Researcher: The target is a bacterial 6-carboxy-5,6,7,8-tetrahydropterin synthase, with this sequence: MFELIIEEEFSAAHRLRNYKGKCERLHGHNWKVQVIFEGEETGKDGLLMDFSILRDKVKEVIKILDHNYLNTIPFFKRKNPTSENISYFIFKKLCSIFKNEKVKVKKVTVWENSKQAASYSED

The starting design is a 68-residue helical minibinder: GNEEQEKVFQELLKSLKEVQDKYGEEIFDELVDKALDEVFDKEFESNKEKNKFLMKALKKYVKEYENQ

Structure prediction before any mutation:
Amino acid sequence: MFELIIEEEFSAAHRLRNYKGKCERLHGHNWKVQVIFEGEETGKDGLLMDFSILRDKVKEVIKILDHNYLNTIPFFKRKNPTSENISYFIFKKLCSIFKNEKVKVKKVTVWENSKQAASYSED
Amino acid sequence: GNEEQEKVFQELLKSLKEVQDKYGEEIFDELVDKALDEVFDKEFESNKEKNKFLMKALKKYVKEYENQ
């Protein structure tokens, strides 16, 4: 099993509503995103998948979040835009994009700062 | 470009924080929810254009609130 890793980042603001009986004030982060793709067999060129293709698709999903107030995104209307739910959002969007490809999305990790991250994976 | 997108984003954040600071969390949520209803019905070419629209919608509902 081979793994391919794409890292991107975005800047956004969010507000966590009704967290521990109170609402968090609006604030921003520079999130770092790591996406791990996996696959079993390389092609004739020795590549599992072209990195430029992977990065372009990751950027398409990241573009939804970047320079946005995340609470304005329909998915986050009733779900707090926590790092956990952000990792889930990115994971599901990428899974849909790659559902008919040789590679699949293994894990998405989002770092809200250099010391704290949340991940989502399936299986 | 990237500079204009960043400027618009910072203007949006400033507008949101000013409303939150002035009226508190409950009123902030009410006014933002009204502005969001307009955003959810529209498609935008970019988050920059979405942020400009959101600022306009927010200003409208703030003005309506202040006139009650």

Where does it sit?

Modeller: Against target residues around Ala12 to Arg15, Arg25 and Leu26, and Lys63 to Lys77. All structures and binding changes here are computed predictions, not laboratory measurements. Each candidate edits the binder and is compared with its parent, the best design so far.

Researcher: The binder's Lys50 hydrogen-bonds to target Thr72. What about methionine in its place?

Modeller: The predicted effect is strongly negative. Methionine only grazes target Asn68 and Thr72, apparently giving little in return for the lost bond.

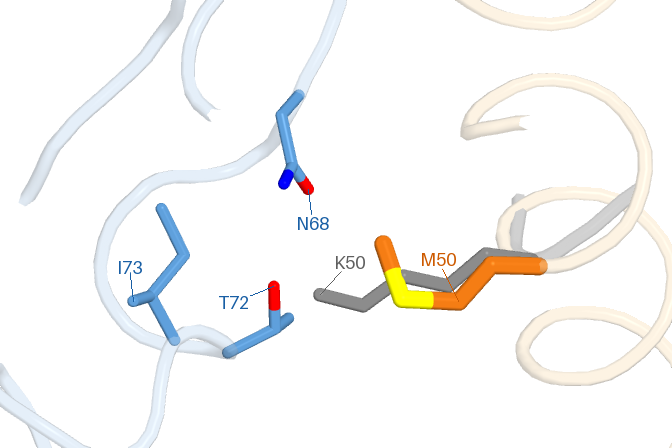
Methionine (orange) in place of Lys50 (gray), with target Asn68 and Thr72 (blue). In every panel, a dashed line is a polar contact in that particular model; the text goes by what most predictions agree on, which may be fewer bonds.

Researcher: And tryptophan in place of Asp29, which salt-bridges target Arg15, with threonine in place of Asn51, which bonds to target His67's backbone?

Modeller: Together, their predicted effect is negative. Tryptophan lies against target Arg15, Arg17 and Cys23, threonine scarcely reaches His67, and binder Glu25 loses its own Arg15 bridge. Either edit could be responsible.

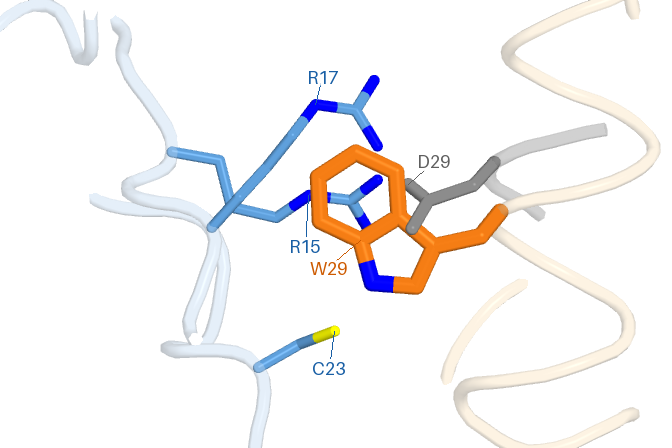
Tryptophan in place of Asp29, with target Arg15, Arg17 and Cys23.

Researcher: What about valine in place of Leu16, which contacts target Leu26 and Tyr69, plus glutamine in place of Lys50, target Thr72's partner?

Modeller: That has a large negative predicted effect. Glutamine bonds to target Asn68 and Thr72, but valine misses Tyr69, and binder Glu25's bridge goes. Reduced hydrophobic packing may contribute, though neither edit is isolated.

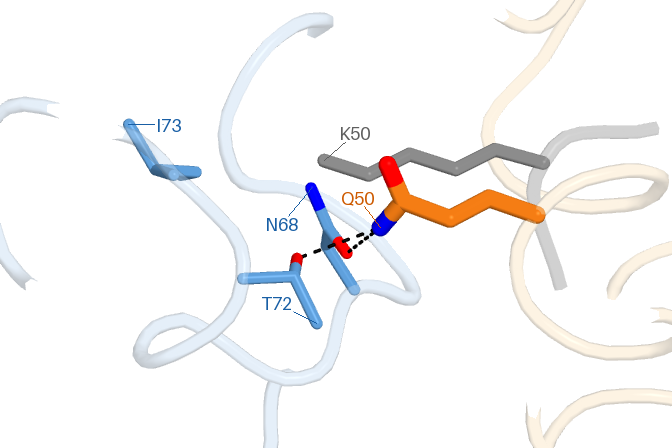
Glutamine in place of Lys50, with target Asn68 and Thr72.

Researcher: Phenylalanine in place of Lys17, which rests on target Leu26?

Modeller: The predicted effect is neutral. The ring rests on Leu26 too, seemingly offering no more than lysine's carbon chain.

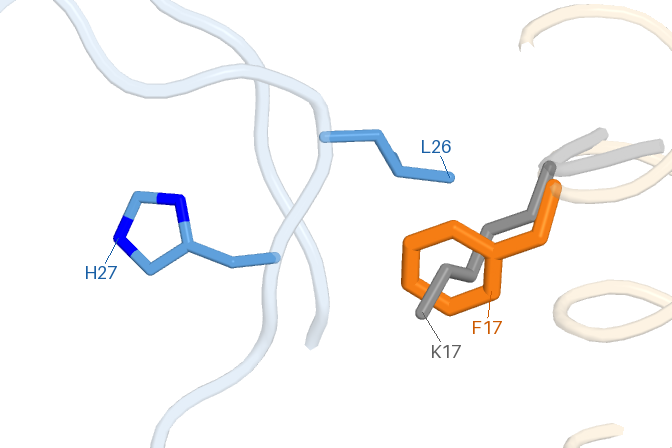
Phenylalanine in place of Lys17, with target Leu26 and His27.

Researcher: Take valine in place of Asp29 and glutamine in place of Lys50, the partners of target Arg15 and Thr72.

Modeller: The pair is predicted to have a negative effect. Valine touches target Cys23, and glutamine bonds to target Asn68 and Thr72. Arg15 loses its bridges to binder positions 25 and 29, a plausible cost that cannot be separated from glutamine's effect.

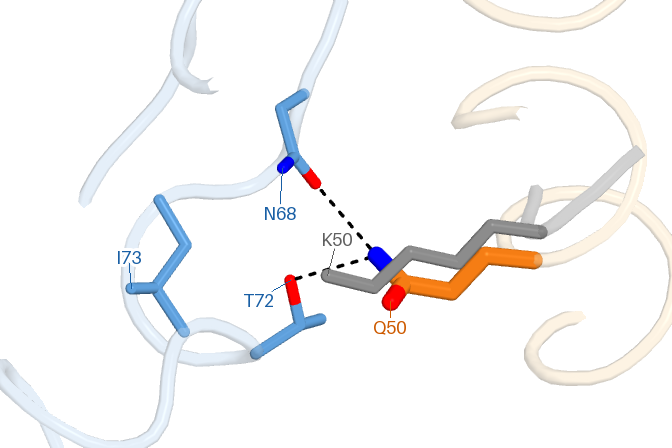
Glutamine in place of Lys50, with target Asn68, Thr72 and Ile73.

Researcher: What of valine in place of Glu25 and glutamate in place of Asp29? Both originals pair with target Arg15.

Modeller: Predicted binding is essentially unchanged. Valine only brushes target Arg15 and Arg25, while glutamate bridges and lies against Arg15. One well-placed acid may suffice there.

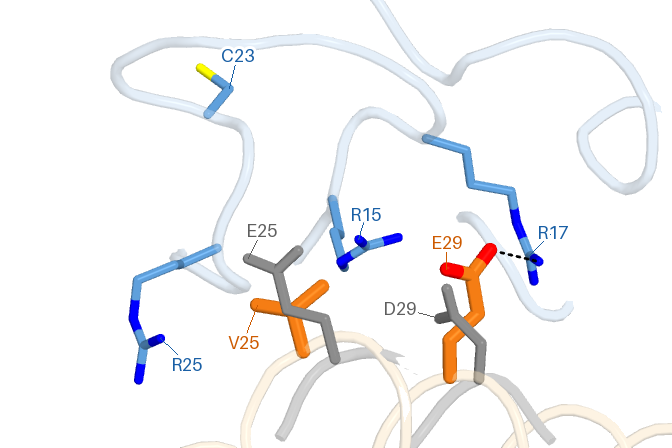
Valine in place of Glu25 and glutamate in place of Asp29, with target Arg15 and Arg25.

Researcher: Glutamate in place of Gln20, which leans on target Arg25?

Modeller: This candidate's predicted effect is neutral. Glutamate keeps that contact and bridges target Arg15, but binder Glu25 loses its bridge, so one charge pair probably just replaces another.

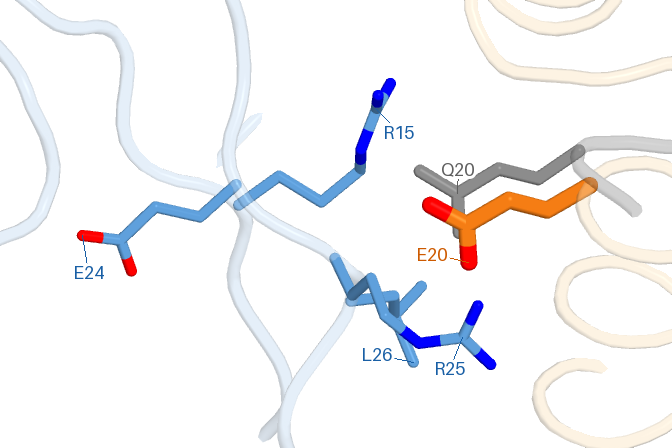
Glutamate in place of Gln20, with target Arg15 and Arg25.

Researcher: Serine in place of Leu54, which just grazes target Thr72?

Modeller: The predicted effect is negative. Serine makes no lasting target contact, and the contacts hardly explain the drop. Leucine may support the binder's own helix packing.

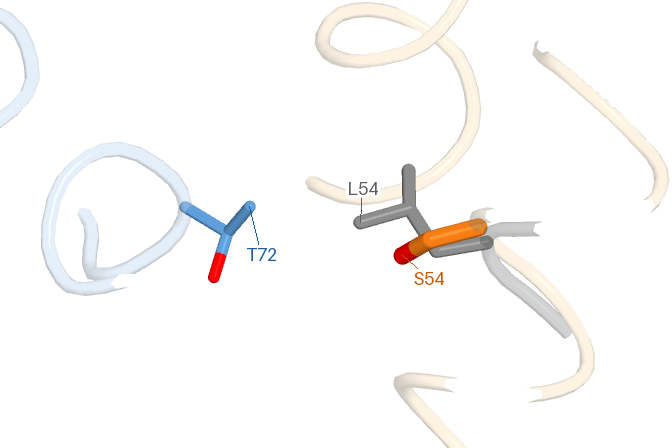
Serine in place of Leu54, with target Thr72.

Researcher: And alanine in place of Val32, which lightly touches target Tyr69?

Modeller: Little changes in predicted binding. Alanine has no steady target contact, suggesting that light touch is dispensable.

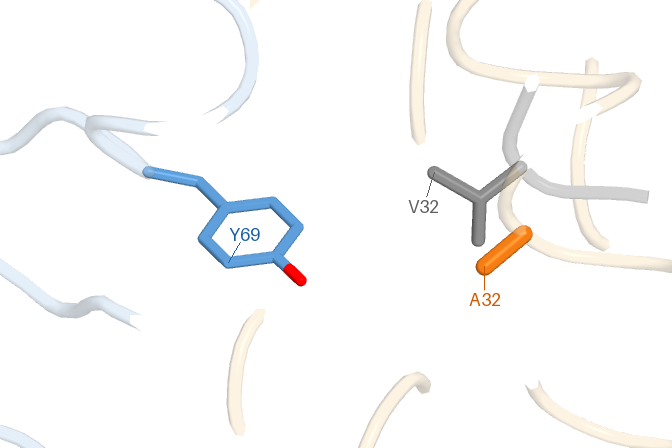
Alanine in place of Val32, with target Tyr69.

Researcher: Binder Asn47 hydrogen-bonds to the target's backbone at Lys63, Ile64 and Asp66, and to its Asn68. What does leucine do in its place?

Modeller: It has a strongly negative predicted effect. Leucine sits against target His67 and Asn68, but its side chain cannot hydrogen-bond. Losing that network is the likely cost, and binder Glu25's bridge also disappears.

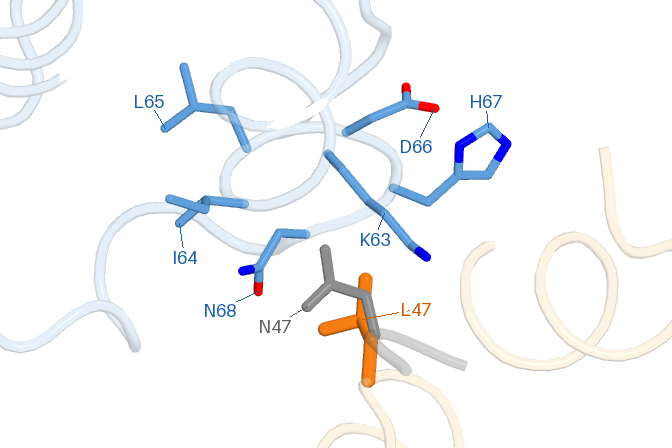
Leucine in place of Asn47, with target Lys63 through Asn68.

Researcher: Tyrosine in place of Phe9, which nestles against target Ala12, Ala13, His67 and Asn68?

Modeller: The prediction is neutral. Tyrosine keeps most of that packing, reaches target Ser11 and bonds to the Ala12 and Ala13 backbone. Those bonds may only repay the cost of stripping water from its hydroxyl.

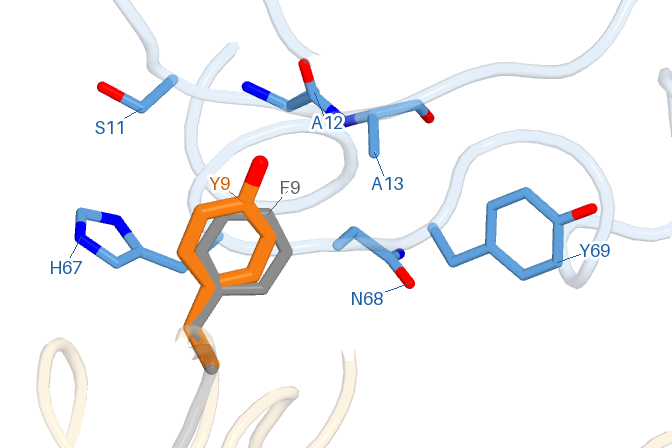
Tyrosine in place of Phe9, with target Ser11, Ala12, Ala13, His67 and Asn68.

Researcher: What about alanine in place of Asn47, with its bonds to the target backbone?

Modeller: Here the predicted effect is negative, though less so than with leucine. Alanine touches target His67 and also forfeits the network. Its small size may be easier to accommodate, and new hydrogen bonds from binder Gln5 and Lys50 may compensate partly.

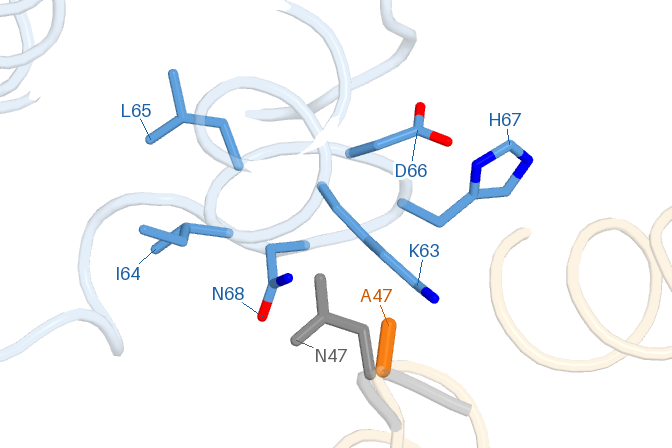
Alanine in place of Asn47, with target Lys63 through Asn68.

Researcher: Isoleucine in place of Lys50, the hydrogen-bond partner of target Thr72?

Modeller: No appreciable effect is predicted. Isoleucine settles against Thr72, so the bond is not essential. Packing can probably substitute for it, which methionine's glancing contact fails to do.

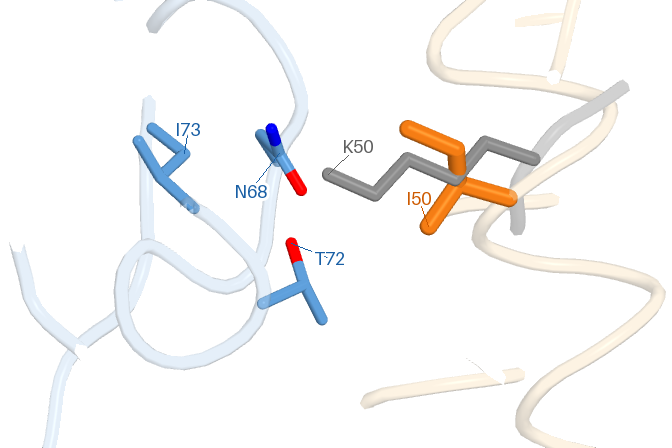
Isoleucine in place of Lys50, with target Asn68 and Thr72.

Researcher: Tyrosine in place of Asn51, which bonds to target His67's backbone?

Modeller: A large negative effect is predicted. Tyrosine instead touches and bonds to target Asn68, while binder Asn47 loses its bonds to target Lys63 and Ile64. The bulky ring probably disturbs that neighbouring network.

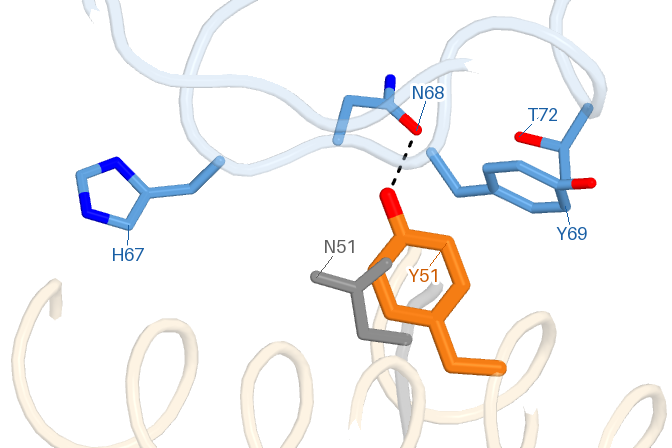
Tyrosine in place of Asn51, with target His67 and Asn68.

Researcher: Consider lysine in place of Leu16, which meets target Leu26 and Tyr69, with valine in place of Leu54, which skims target Thr72.

Modeller: Their predicted effect is strongly negative. Both positions keep their contacts, so those don't explain it. Lysine may put a charge in hydrophobic surroundings, or valine may weaken its helix.

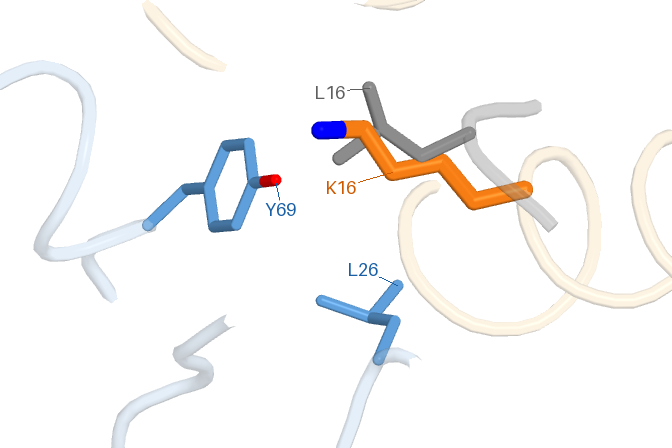
Lysine in place of Leu16, with target Leu26 and Tyr69.

Researcher: Tryptophan in place of Phe28, which lies against target Arg15?

Modeller: The predicted effect is positive, and this candidate replaces the starting design as parent. Tryptophan stays against Arg15, and binder Lys50 gains a bond to target Asn68. That bond also appears in neutral candidates, so the likelier cause is the larger, electron-rich ring suiting arginine's flat, charged group.

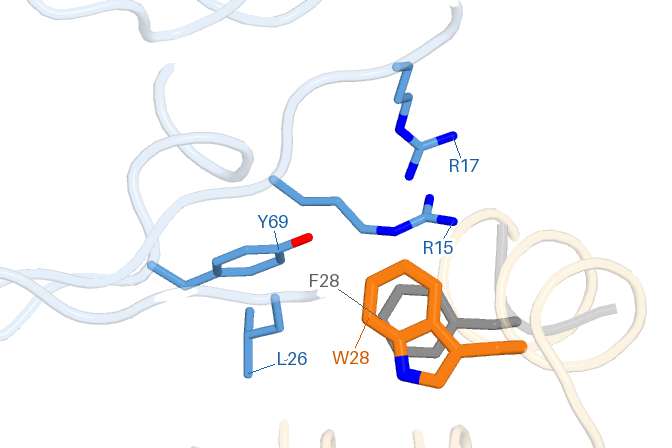
Tryptophan in place of Phe28, with target Arg15, Arg17, Leu26 and Tyr69.

Researcher: With Trp28 retained, what about glutamate in place of Gln20, which touches target Arg25, and aspartate in place of Glu25, which bridges target Arg15?

Modeller: This pair has a positive predicted effect and is carried forward. Glu20 bridges both arginines, rests against target Arg25 and Leu26, and bonds to Leu26's backbone, while Asp25 keeps the Arg15 bridge. Binder Asp29 and Asp33 lose bridges to target Arg15 and Arg17 respectively, and binder Leu16 leaves Leu26. Glu20 alone is neutral on the earlier parent, so the shorter Asp25, Trp28 or both may help position it.

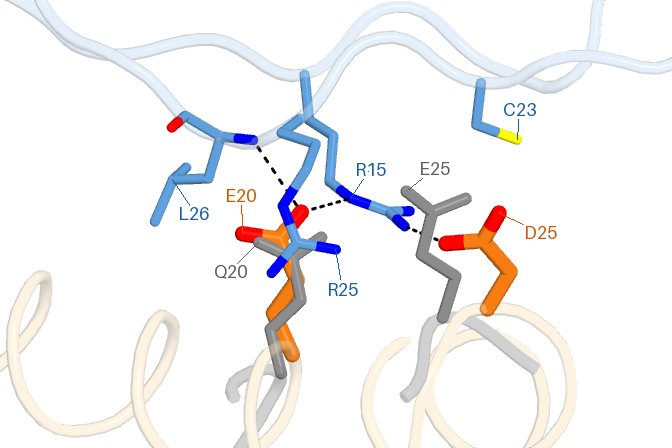
Glutamate in place of Gln20 and aspartate in place of Glu25, with target Arg15, Arg25 and Leu26.

Researcher: Which design is best overall?

Modeller: The one carrying Glu20, Asp25 and Trp28, with a confidently modelled interface and better predicted binding than the start: GNEEQEKVFQELLKSLKEVEDKYGDEIWDELVDKALDEVFDKEFESNKEKNKFLMKALKKYVKEYENQ

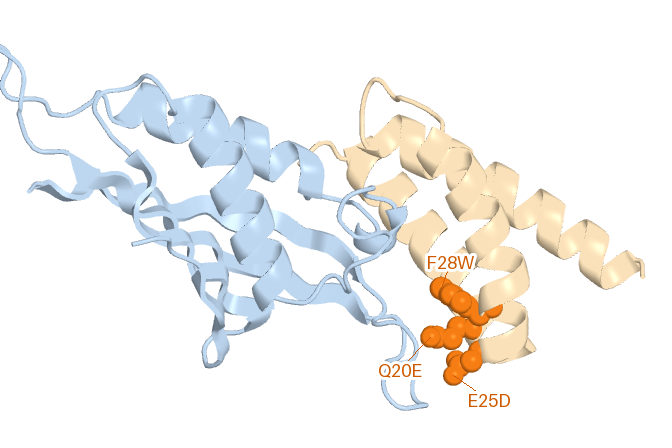
The final complex, with the target pale blue, the binder pale orange and its changed side chains, Glu20, Asp25 and Trp28, as orange spheres.

Researcher: So what does this target want from a binder?

Modeller: Around target Arg15 and Arg25, the predictions favor binder Trp28 and the combination of Glu20 and Asp25, with Asp21 also pairing with Arg25. Placement of acids seems to count more than their number. Along the target backbone from Lys63 to His67, they favor the small amides of binder Asn47 and Asn51.

Binder position 9 accepts phenylalanine or tyrosine, and position 50 lysine or isoleucine against target Thr72. Leucine is best kept at 54, and probably at 16, though that evidence comes from paired edits. Binder Gln5, Glu6, Leu13, Leu36 and Phe40 also line the interface, but their preferences are untested.

The predictions argue against nonpolar replacements at 47, a bulky ring at 51, methionine at 50 and, less certainly, leaving target Arg15 without an acidic partner.